# A Minibinder for Glyoxylate/Hydroxypyruvate Reductase A

A tryptophan, with its broad aromatic ring, marks the binding site on this alphaproteobacterial glyoxylate/hydroxypyruvate reductase A. Around it lie glycine-containing loops and hydrophobic and charged side chains, facing a 69-residue helical binder. All structures and binding effects here are model predictions, and experiments might show otherwise.

Target sequence: MTKDSQMRVALINQGPRLDFLDTRLQEVLPAAELVHWPDPGAMEAEIAVCWNPEHGTLARMRKLRLVHSIGAGVDNLMADPGLPDVPVCRIRDDDLAVAMAEYCHWSVLWFQRGFDRIVAQQAARRWDRFAQRPAADCRVGILGLGSIGQVVARRLADLGYPVSGWSRGAKSIPGITCLHGTQGLQAVLENADVLICLLPLTPSTRGLLDQARLSQLPRGAGLVLCSRGEHLVAPDLLALIAQGQLAGAVLDVFEQEPLPADHPLWAEPRVLVTPHMAALTKPRRIAEQIAENIRRLDARLPLLNLVDRTNGY

Starting binder: NEEFFEFLAEVLESYDDFTIDDFFDLMNRGYKYLKRKYGDKLSEDELNDLFKELFEEFLEDNGIDFSGQ

Predicted starting complex, target first:
């Protein structure tokens, strides 16, 4: 790889420095010298790791061998008339969506097949069979139909679940009932035997999963929360579980992480607590994909997520 | 810096999903806002430090976990 014992990687953004990548990128590229544009020496970098560089910046970097976006979209890069004639790679965000889809599918099975009940039976050393429910009889509601939510919805629908989803704006996904607005939210909630929350956290979604909304779920419904802890009003969830309105919840995120040892959610056996593990962290996944492409570049192997410069994506 | 947080909240609400690209868009929009307001008063290093402090506070206040745990 490097001849002078060190490959130079420039981190470039038209906005703030990309300081959040330093640790993760150095972990996967221990021999590399990381330099932040416009610091001295960035012009001599062999690799540009970037988000929205000012147009013309990359044209001045005469040693570039690779331009790597830290995101999935490359519109800004492709619009730069000075973009050098080197490979351009982007991030494949579907690894995060795949991991999330696996977590959500497992969580649906948890309620659908009664694994929550089985864990309790094993603790009590009971051998009690009960009726099993096929996917077609387990309606899944999804709050949030962004890129991740669409992958989750599609995979569950492909497995035979009736899937409905809610988003702020109208969407169309084959095989999925897509709803929006206040009436759409109510319709998704009323028909969800398992509700999955994948919404971004905003002032309008904070505390959305409260008594008023959770009580609209069918009796015996399960909740899966893998978006943000602040979406949930935890006392309201616990009350509805105690009343028998909800079967339980699978929670991966919390208002305070790590979840304090005295938090009441730990004490409710119908709540499964997982430690923010539904998907890999974005900085680590970004760094790993960049390092893999650098390795491939050096080995003269086909690059991953290579942008087709004639199509712009 | 209540105006800054209000600006970021408004931008955050404009996203349907909060994708990796949306995070970087939010980050850059916030930086541009601060640069317009303080760019003639602060050095680049000072501006980056101020942005980092305020942006991290916003992320914490809104429970946005980018680094993972």
């Amino acid at each position: 790889m490097t001849k002078d014992s060190q490959m130079r990687v420039a981190l470039i953004n038209q906005g703030p420095r990309l300081d959040f990548l330093d640790t993760r990128l150095q972990e996967v590229l221990p021999a590399a010298e990381l330099v932040h544009w416009p610091d001295p020496g960035a012009m001599e970098a062999e690799i540009a790791v970037c988000w929205n560089p000012e147009h013309g910046t990359l044209a001045r970097m005469r040693k570039l061998r690779l331009v790597h976006s830290i995101g999935a979209g490359v519109d800004n890069l492709m619009a730069d008339p000075g973009l050098p004639d080197v490979p351009v790679c982007r991030i494949r965000d579907d690894d995060l969506a795949v991991a999330m889809a696996e977590y959500c599918h497992w969580s649906v099975l948890w309620f659908q097949r009664g694994f929550d009940r089985i864990v309790a039976q094993q603790a009590a050393r009971r051998w009690d069979r009960f009726a099993q429910r096929p996917a077609a009889d387990c309606r899944v509601g999804i709050l949030g139909l962004g890129s991740i939510g669409q992958v989750v919805a599609r995979r569950l629908a492909d497995l035979g679940y009736p899937v409905s989803g809610w988003s702020r704006g109208a969407k169309s996904i084959p095989g999925i009932t897509c709803l929006h607005g206040t009436q759409g939210l109510q319709a998704v909630l009323e028909n969800a035997d398992v509700l999955i929350c994948l919404l971004p956290l905003t002032p309008s979604t904070r505390g959305l999963l409260d008594q008023a909304r959770l009580s609209q779920l069918p009796r015996g419904a399960g909740l899966v929360l893998c978006s943000r802890g602040e979406h949930l009003v935890a006392p309201d969830l616990l009350a509805l579980i105690a009343q028998g309105q909800l079967a339980g919840a699978v929670l991966d995120v919390f208002e305070q992480e790590p979840l304090p040892a005295d938090h009441p959610l730990w004490a409710e056996p119908r709540v499964l607590v997982t430690p923010h593990m539904a998907a890999l962290t974005k900085p680590r996944r970004i760094a790993e994909q960049i390092a893999e492409n650098i390795r491939r570049l050096d080995a003269r192997l086909p690059l991953l997520n290579l942008v087709d410069r004639t199509n712009g994506y | 810096n209540e105006e800054f947080f209000e600006f970021l909240a408004e931008v955050l609400e404009s996203y349907d999903d909060f994708t990796i690209d949306d995070f970087f868009d939010l980050m850059n929009r916030g930086y541009k806002y601060l640069k317009r307001k303080y760019g003639d008063k602060l050095s680049e290093d000072e501006l980056n430090d101020l942005f980092k402090e305020l942006f991290e506070e916003f992320l914490e206040d809104n429970g946005i976990d980018f680094s993972g745990q």

## 1. Phe24Leu

Tighter binding is computed for Phe24Leu. Phe24, in the binder's second helix, rests against target Phe20, Trp51, Ile70 and Ile286. Leucine keeps all but Ile286, while binder Phe23 and Met27 now reach target Phe20. The smaller side chain may let the helix seat more snugly. This candidate becomes the running best.

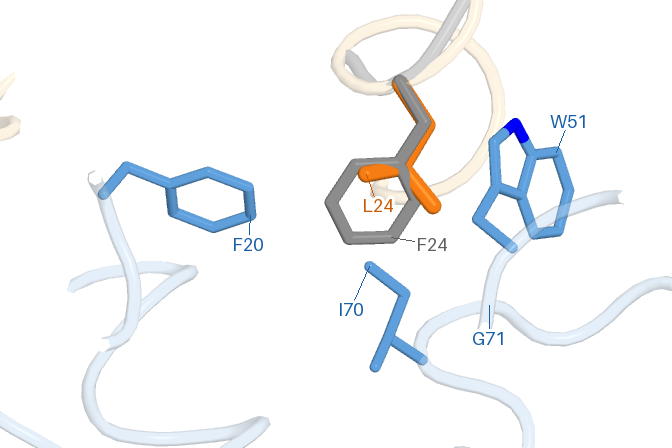
Phe24Leu among target Phe20, Trp51, Ile70 and Gly71, with the old side chain gray, the new one orange and target residues blue. These views use one predicted model apiece and draw its polar contacts as dashes; some don't hold up in repeat predictions, and the text doesn't count them.

## 2. Asp21Glu

Asp21Glu is predicted to undermine the interaction. Asp21, on the same helix, hydrogen-bonds to the backbone of target Ala72 and Gly73 and nestles against Trp51, Gly71 and Ala72. Glutamate keeps the bonds but loses the close fit, suggesting that it is too long. The change is dropped.

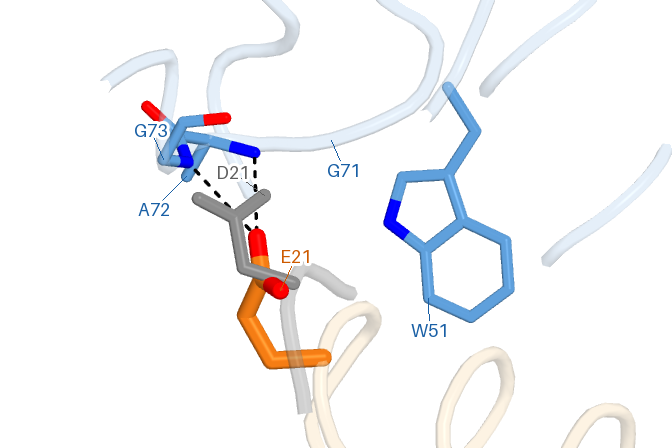
Asp21Glu beside target Trp51, Gly71, Ala72 and Gly73.

## 3. Thr19Ser

With Thr19Ser, predicted binding is about the same. Either residue in this binder loop only grazes target Asp93 and Lys282, so threonine's methyl group seems to matter little. Threonine stays.

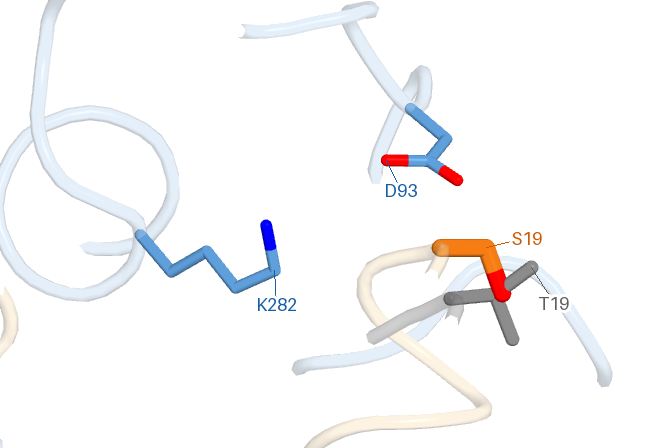
Thr19Ser near target Asp93 and Lys282.

## 4. Phe66Asn

When Phe66Asn is modeled, the complex is stabilized. Phe66, in the binder's tail, lies against target Phe20 and Pro283, whereas asparagine merely brushes Thr281. Elsewhere, binder Lys52 meets target Asp19. The contacts do not clearly explain the gain, though a bulky ring may sit awkwardly here. Asn66 joins the running best.

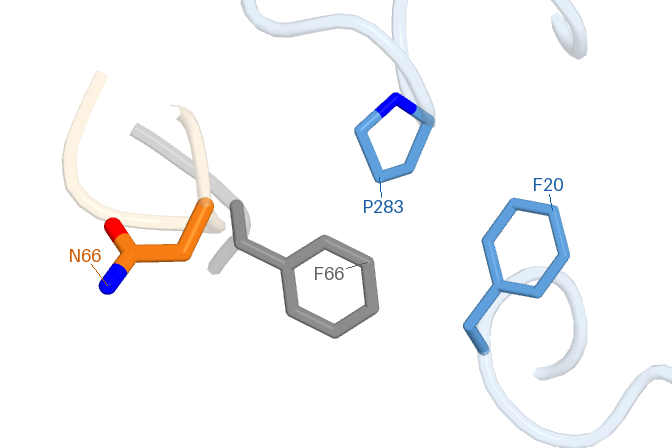
Phe66Asn with target Phe20 and Pro283.

## 5. Gln69Tyr

Gln69Tyr hurts predicted binding. The binder's terminal glutamine lightly touches target Arg24, His276, Thr281 and Arg284. Tyrosine finds no lasting partner and the binder shifts, perhaps because the ring has nowhere to settle. Glutamine stays.

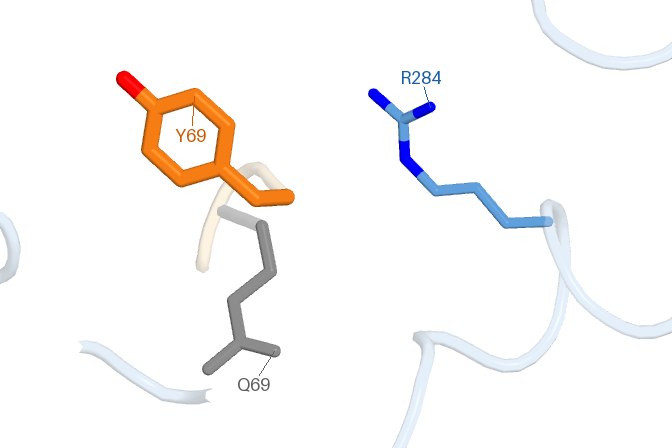
Gln69Tyr near target Arg284.

## 6. Phe23Ile

Much weaker binding is computed for Phe23Ile. Phe23, in the second helix, contacts target Phe20 and Lys282, but isoleucine keeps only Lys282. The binder moves, and its Leu24 also loses target Phe20. The aromatic ring probably holds together a hydrophobic cluster that a shorter, branched chain cannot. The change is discarded.

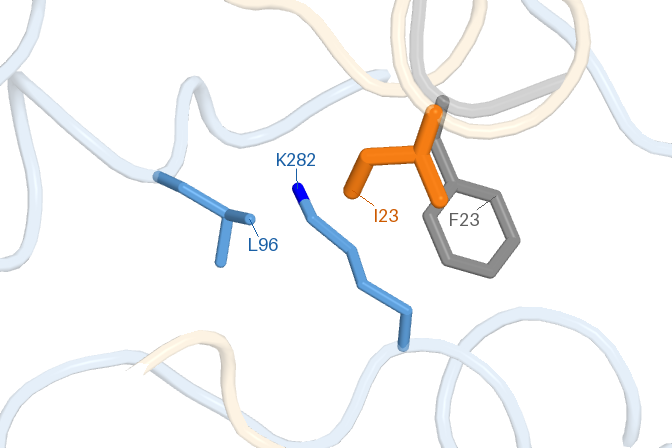
Phe23Ile with target Leu96 and Lys282.

## 7. Asp21Val/Phe23Leu/Tyr31Glu

Asp21Val/Phe23Leu/Tyr31Glu is predicted to undermine the interaction severely. No reliable binding arrangement emerges, so new contacts cannot be read. The second helix gives up the carboxylate that bonds to target Ala72 and Gly73, the ring against Phe20, and the ring over Gly15 and Pro16. Any of these could be responsible, and none of the changes is kept.

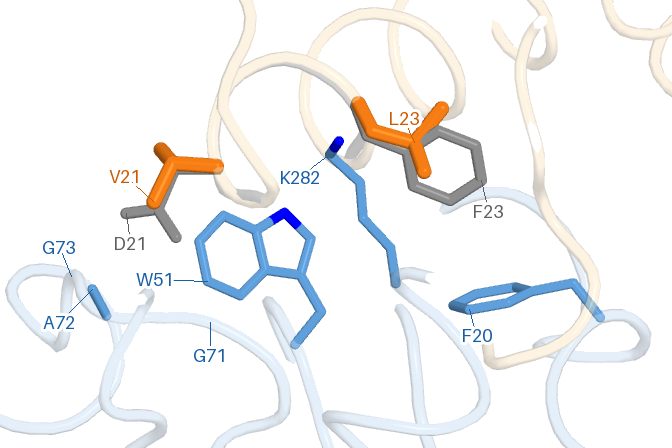
Asp21Val and Phe23Leu, overlaid on the earlier pose, with target Phe20, Trp51, Ala72, Gly73 and Lys282.

## 8. Asn66Asp

The likely effect of Asn66Asp is that binding gets neither stronger nor weaker. Where asparagine only skims target Thr281, aspartate rests against it and forms salt bridges with Arg24 and Arg284. Such ion pairs may barely repay the cost of shedding water. Asparagine remains.

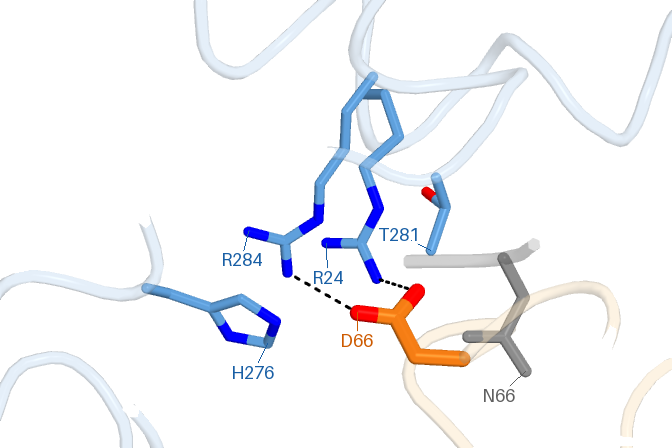
Asn66Asp among target Arg24, His276, Thr281 and Arg284.

## 9. Tyr31Gly/Asp65Ile/Gln69Pro

When Tyr31Gly/Asp65Ile/Gln69Pro is modeled, the complex is greatly destabilized. Glycine retains only a trace of Tyr31's contact with target Gly15 and Pro16, and may also loosen the helix. In the tail, Ile65 forfeits a salt bridge to target Lys282, and Pro69 just grazes Arg24. The binder shifts, but no single change can be blamed. All are set aside.

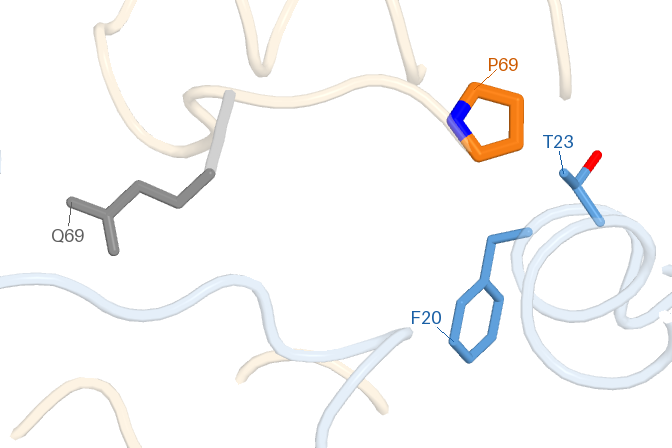
Gln69Pro near target Phe20 and Thr23.

## 10. Asn28Gln

Asn28Gln helps predicted binding. Asn28, in the second helix, hydrogen-bonds to target Asn13. Glutamine preserves that bond and also reaches the backbone of target Gly15. Its extra length plausibly outweighs a lost contact between binder Met27 and target Leu18. Gln28 enters the running best.

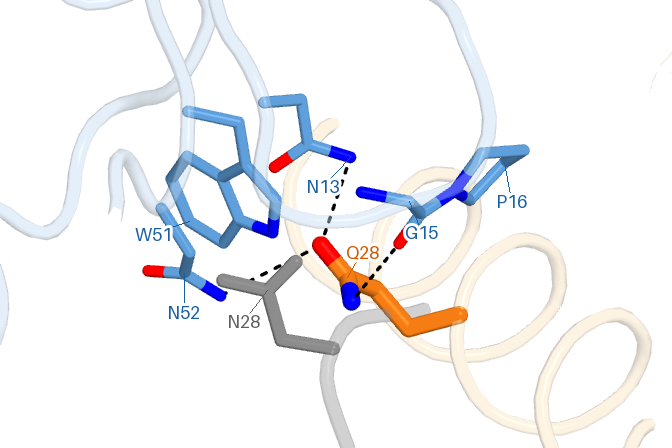
Asn28Gln with target Asn13, Gly15, Pro16, Trp51 and Asn52.

## 11. Asn48Gln

Essentially unaltered binding is computed for Asn48Gln. Asn48, in the third helix, lies against target Arg17 and bonds to its backbone. Glutamine adds a bond to the Gly15 backbone and contact with Pro16. However, binder Gln28 trades target Gly15 for Gln14, and binder Asp45 loses its salt bridge to Arg17, so gains and losses may cancel. The running best is unchanged.

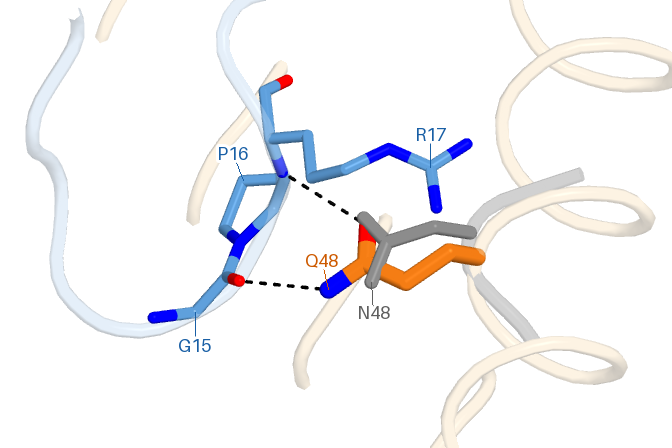
Asn48Gln against target Gly15, Pro16 and Arg17.

## 12. Asp21Leu/Phe23Tyr/Lys52Leu

Due to Asp21Leu/Phe23Tyr/Lys52Leu, the modeled interaction is badly undermined. Leu21 cannot make aspartate's bonds to target Ala72 and Gly73, and instead touches Ala72 and Asp93. Tyr23 exchanges target Phe20 for Pro283, while Leu52, in the third helix, still meets Asp19. The binder shifts, bringing its Asp17 near the like-charged target Asp95. These effects cannot be separated, and the candidate is dropped.

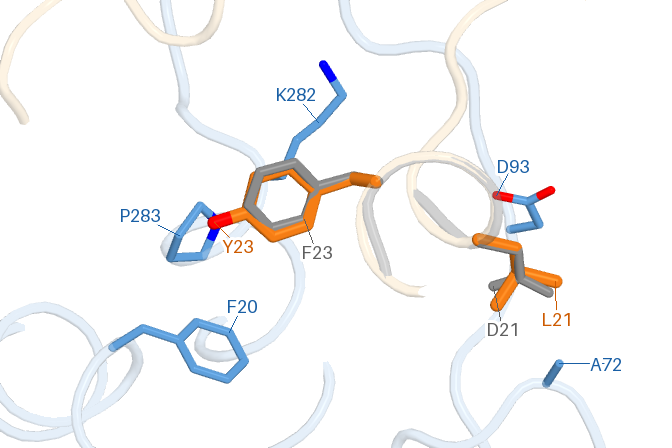
Asp21Leu and Phe23Tyr with target Phe20, Ala72, Asp93, Lys282 and Pro283.

## 13. Ser67Pro

Ser67Pro leaves predicted binding much as it was. Serine, in the tail, hardly meets target Arg24, whereas proline sits against Ile286 and makes a backbone-to-backbone hydrogen bond with it. Meanwhile binder Phe18 and Ile20 lose target Lys282, which may offset the gain. The change is not adopted here.

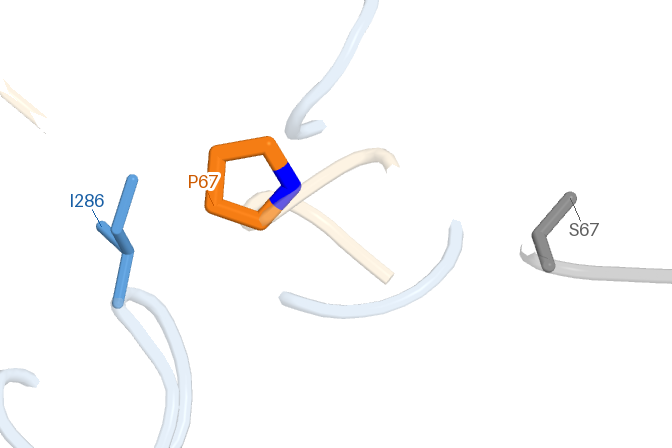
Ser67Pro beside target Ile286.

## 14. Asn48Asp/Asp65Tyr/Asn66Tyr

When Asn48Asp/Asp65Tyr/Asn66Tyr is modeled, the complex is strongly destabilized. Its geometry is too uncertain to interpret. Asp48 lacks the amide that could donate a bond to the target Arg17 backbone, Tyr65 cannot form a salt bridge with Lys282, and Tyr66 returns a ring to the tail. Each is a possible cause, and none is retained.

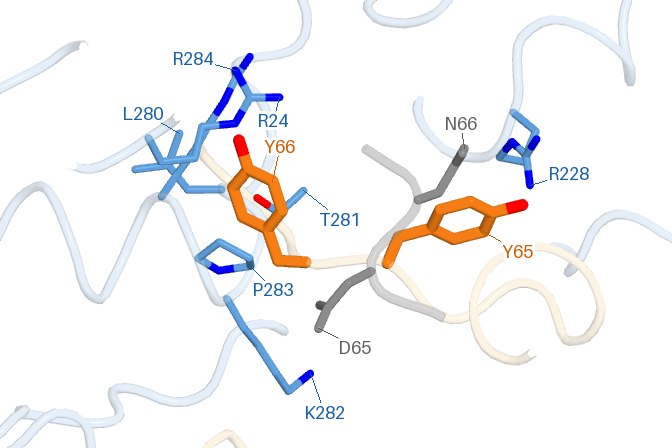
Asp65Tyr and Asn66Tyr, overlaid on the earlier pose, near target Arg24, Arg228, Thr281, Lys282 and Arg284.

## 15. Asp45Thr

Asp45Thr neither helps nor hurts predicted binding appreciably. The third helix loses a salt bridge to target Arg17, which threonine scarcely reaches, while binder Gln28 and Asn48 gain contact with Pro16. This ion pair appears dispensable. Aspartate stays.

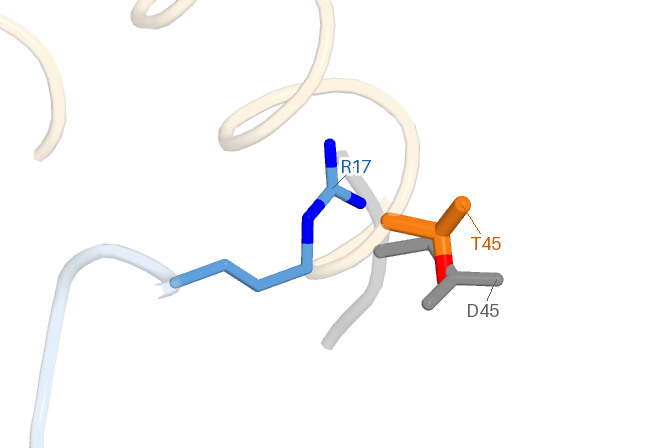
Asp45Thr near target Arg17.

## 16. Asp21Asn

Far weaker binding is computed for Asp21Asn. Although nearly the same size as aspartate, asparagine loses the bonds to target Ala72 and Gly73, leaving a bond from its own backbone to Asp93. Backbone NH groups are good partners for a carboxylate, so with the glutamate result this suggests that both charge and length matter. Aspartate is kept.

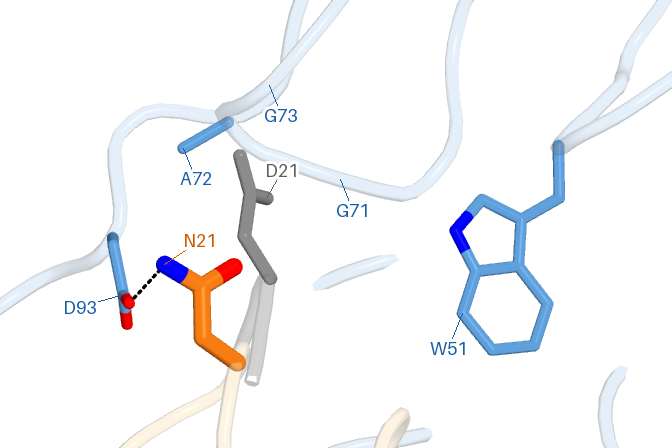
Asp21Asn with target Trp51, Gly71, Ala72, Gly73 and Asp93.

## 17. Leu12Lys/Asn48Gln/Ser67Pro

Leu12Lys/Asn48Gln/Ser67Pro is predicted to reinforce the interaction. Position 12, in the first helix, has no stable target contact before or after. Gln48 again extends from target Arg17 to Gly15 and Pro16, and Pro67 engages Ile286. The binder shifts, its Asp21 regaining target Trp51 as its Phe18 and Ile20 leave Lys282. Gln48 and Pro67 each make little difference alone and Lys12 is never tried alone, so the credit cannot be assigned. All three are carried forward.

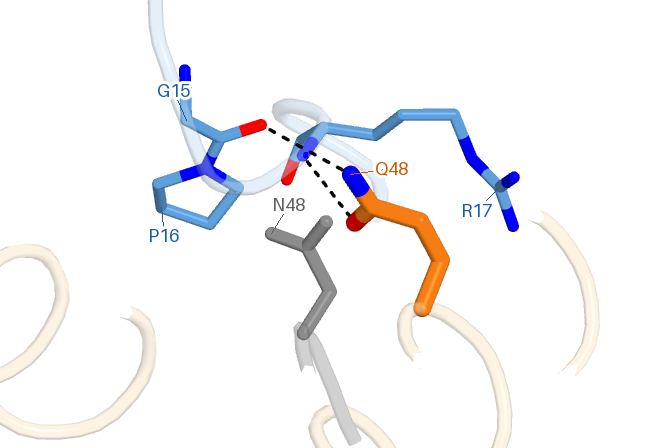
Asn48Gln alongside target Gly15, Pro16 and Arg17.

## What the target asks of a binder

The best design overall carries Leu12Lys/Phe24Leu/Asn28Gln/Asn48Gln/Phe66Asn/Ser67Pro. It is predicted to bind far better than the starting binder, with a confidently modeled interface.

Final binder: NEEFFEFLAEVKESYDDFTIDDFLDLMQRGYKYLKRKYGDKLSEDELQDLFKELFEEFLEDNGIDNPGQ

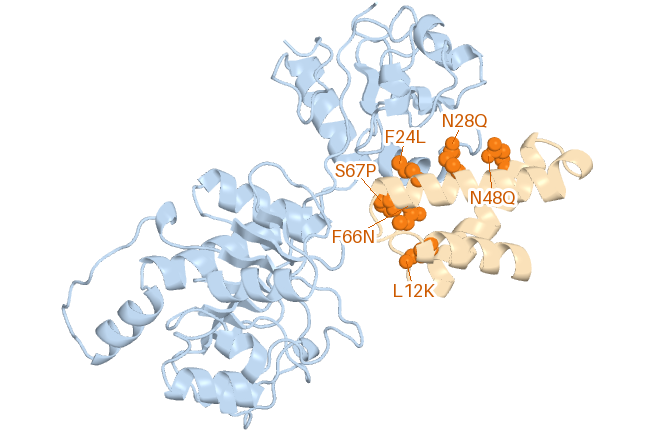
The final complex, with the target pale blue, the binder pale orange and side chains that differ from the start as orange spheres.

The predictions favor an interface carried by the binder's second helix. Position 21 calls for aspartate, short and charged, against the backbone of target Ala72 and Gly73. Phenylalanine at 23 and leucine at 24, supported by Met27, suit the hydrophobic patch of target Phe20, Trp51 and Ile70.

Along the target loop from Asn13 to Arg17, the models favor glutamine at binder position 28 for its hydrogen-bonding reach. Binder Tyr31 and Gln48 also cover this loop, though the value of Tyr31 is never isolated and Gln48 alone is neutral. In the tail, a small polar residue is preferred at 66, and proline at 67 is accommodated against target Ile286.

The predictions argue against lengthening or neutralizing binder Asp21, replacing the ring at 23 with isoleucine, and placing aromatic bulk at 66 or 69. They also give little reason to chase salt bridges from positions 45 or 66, where gaining or losing them barely alters computed binding.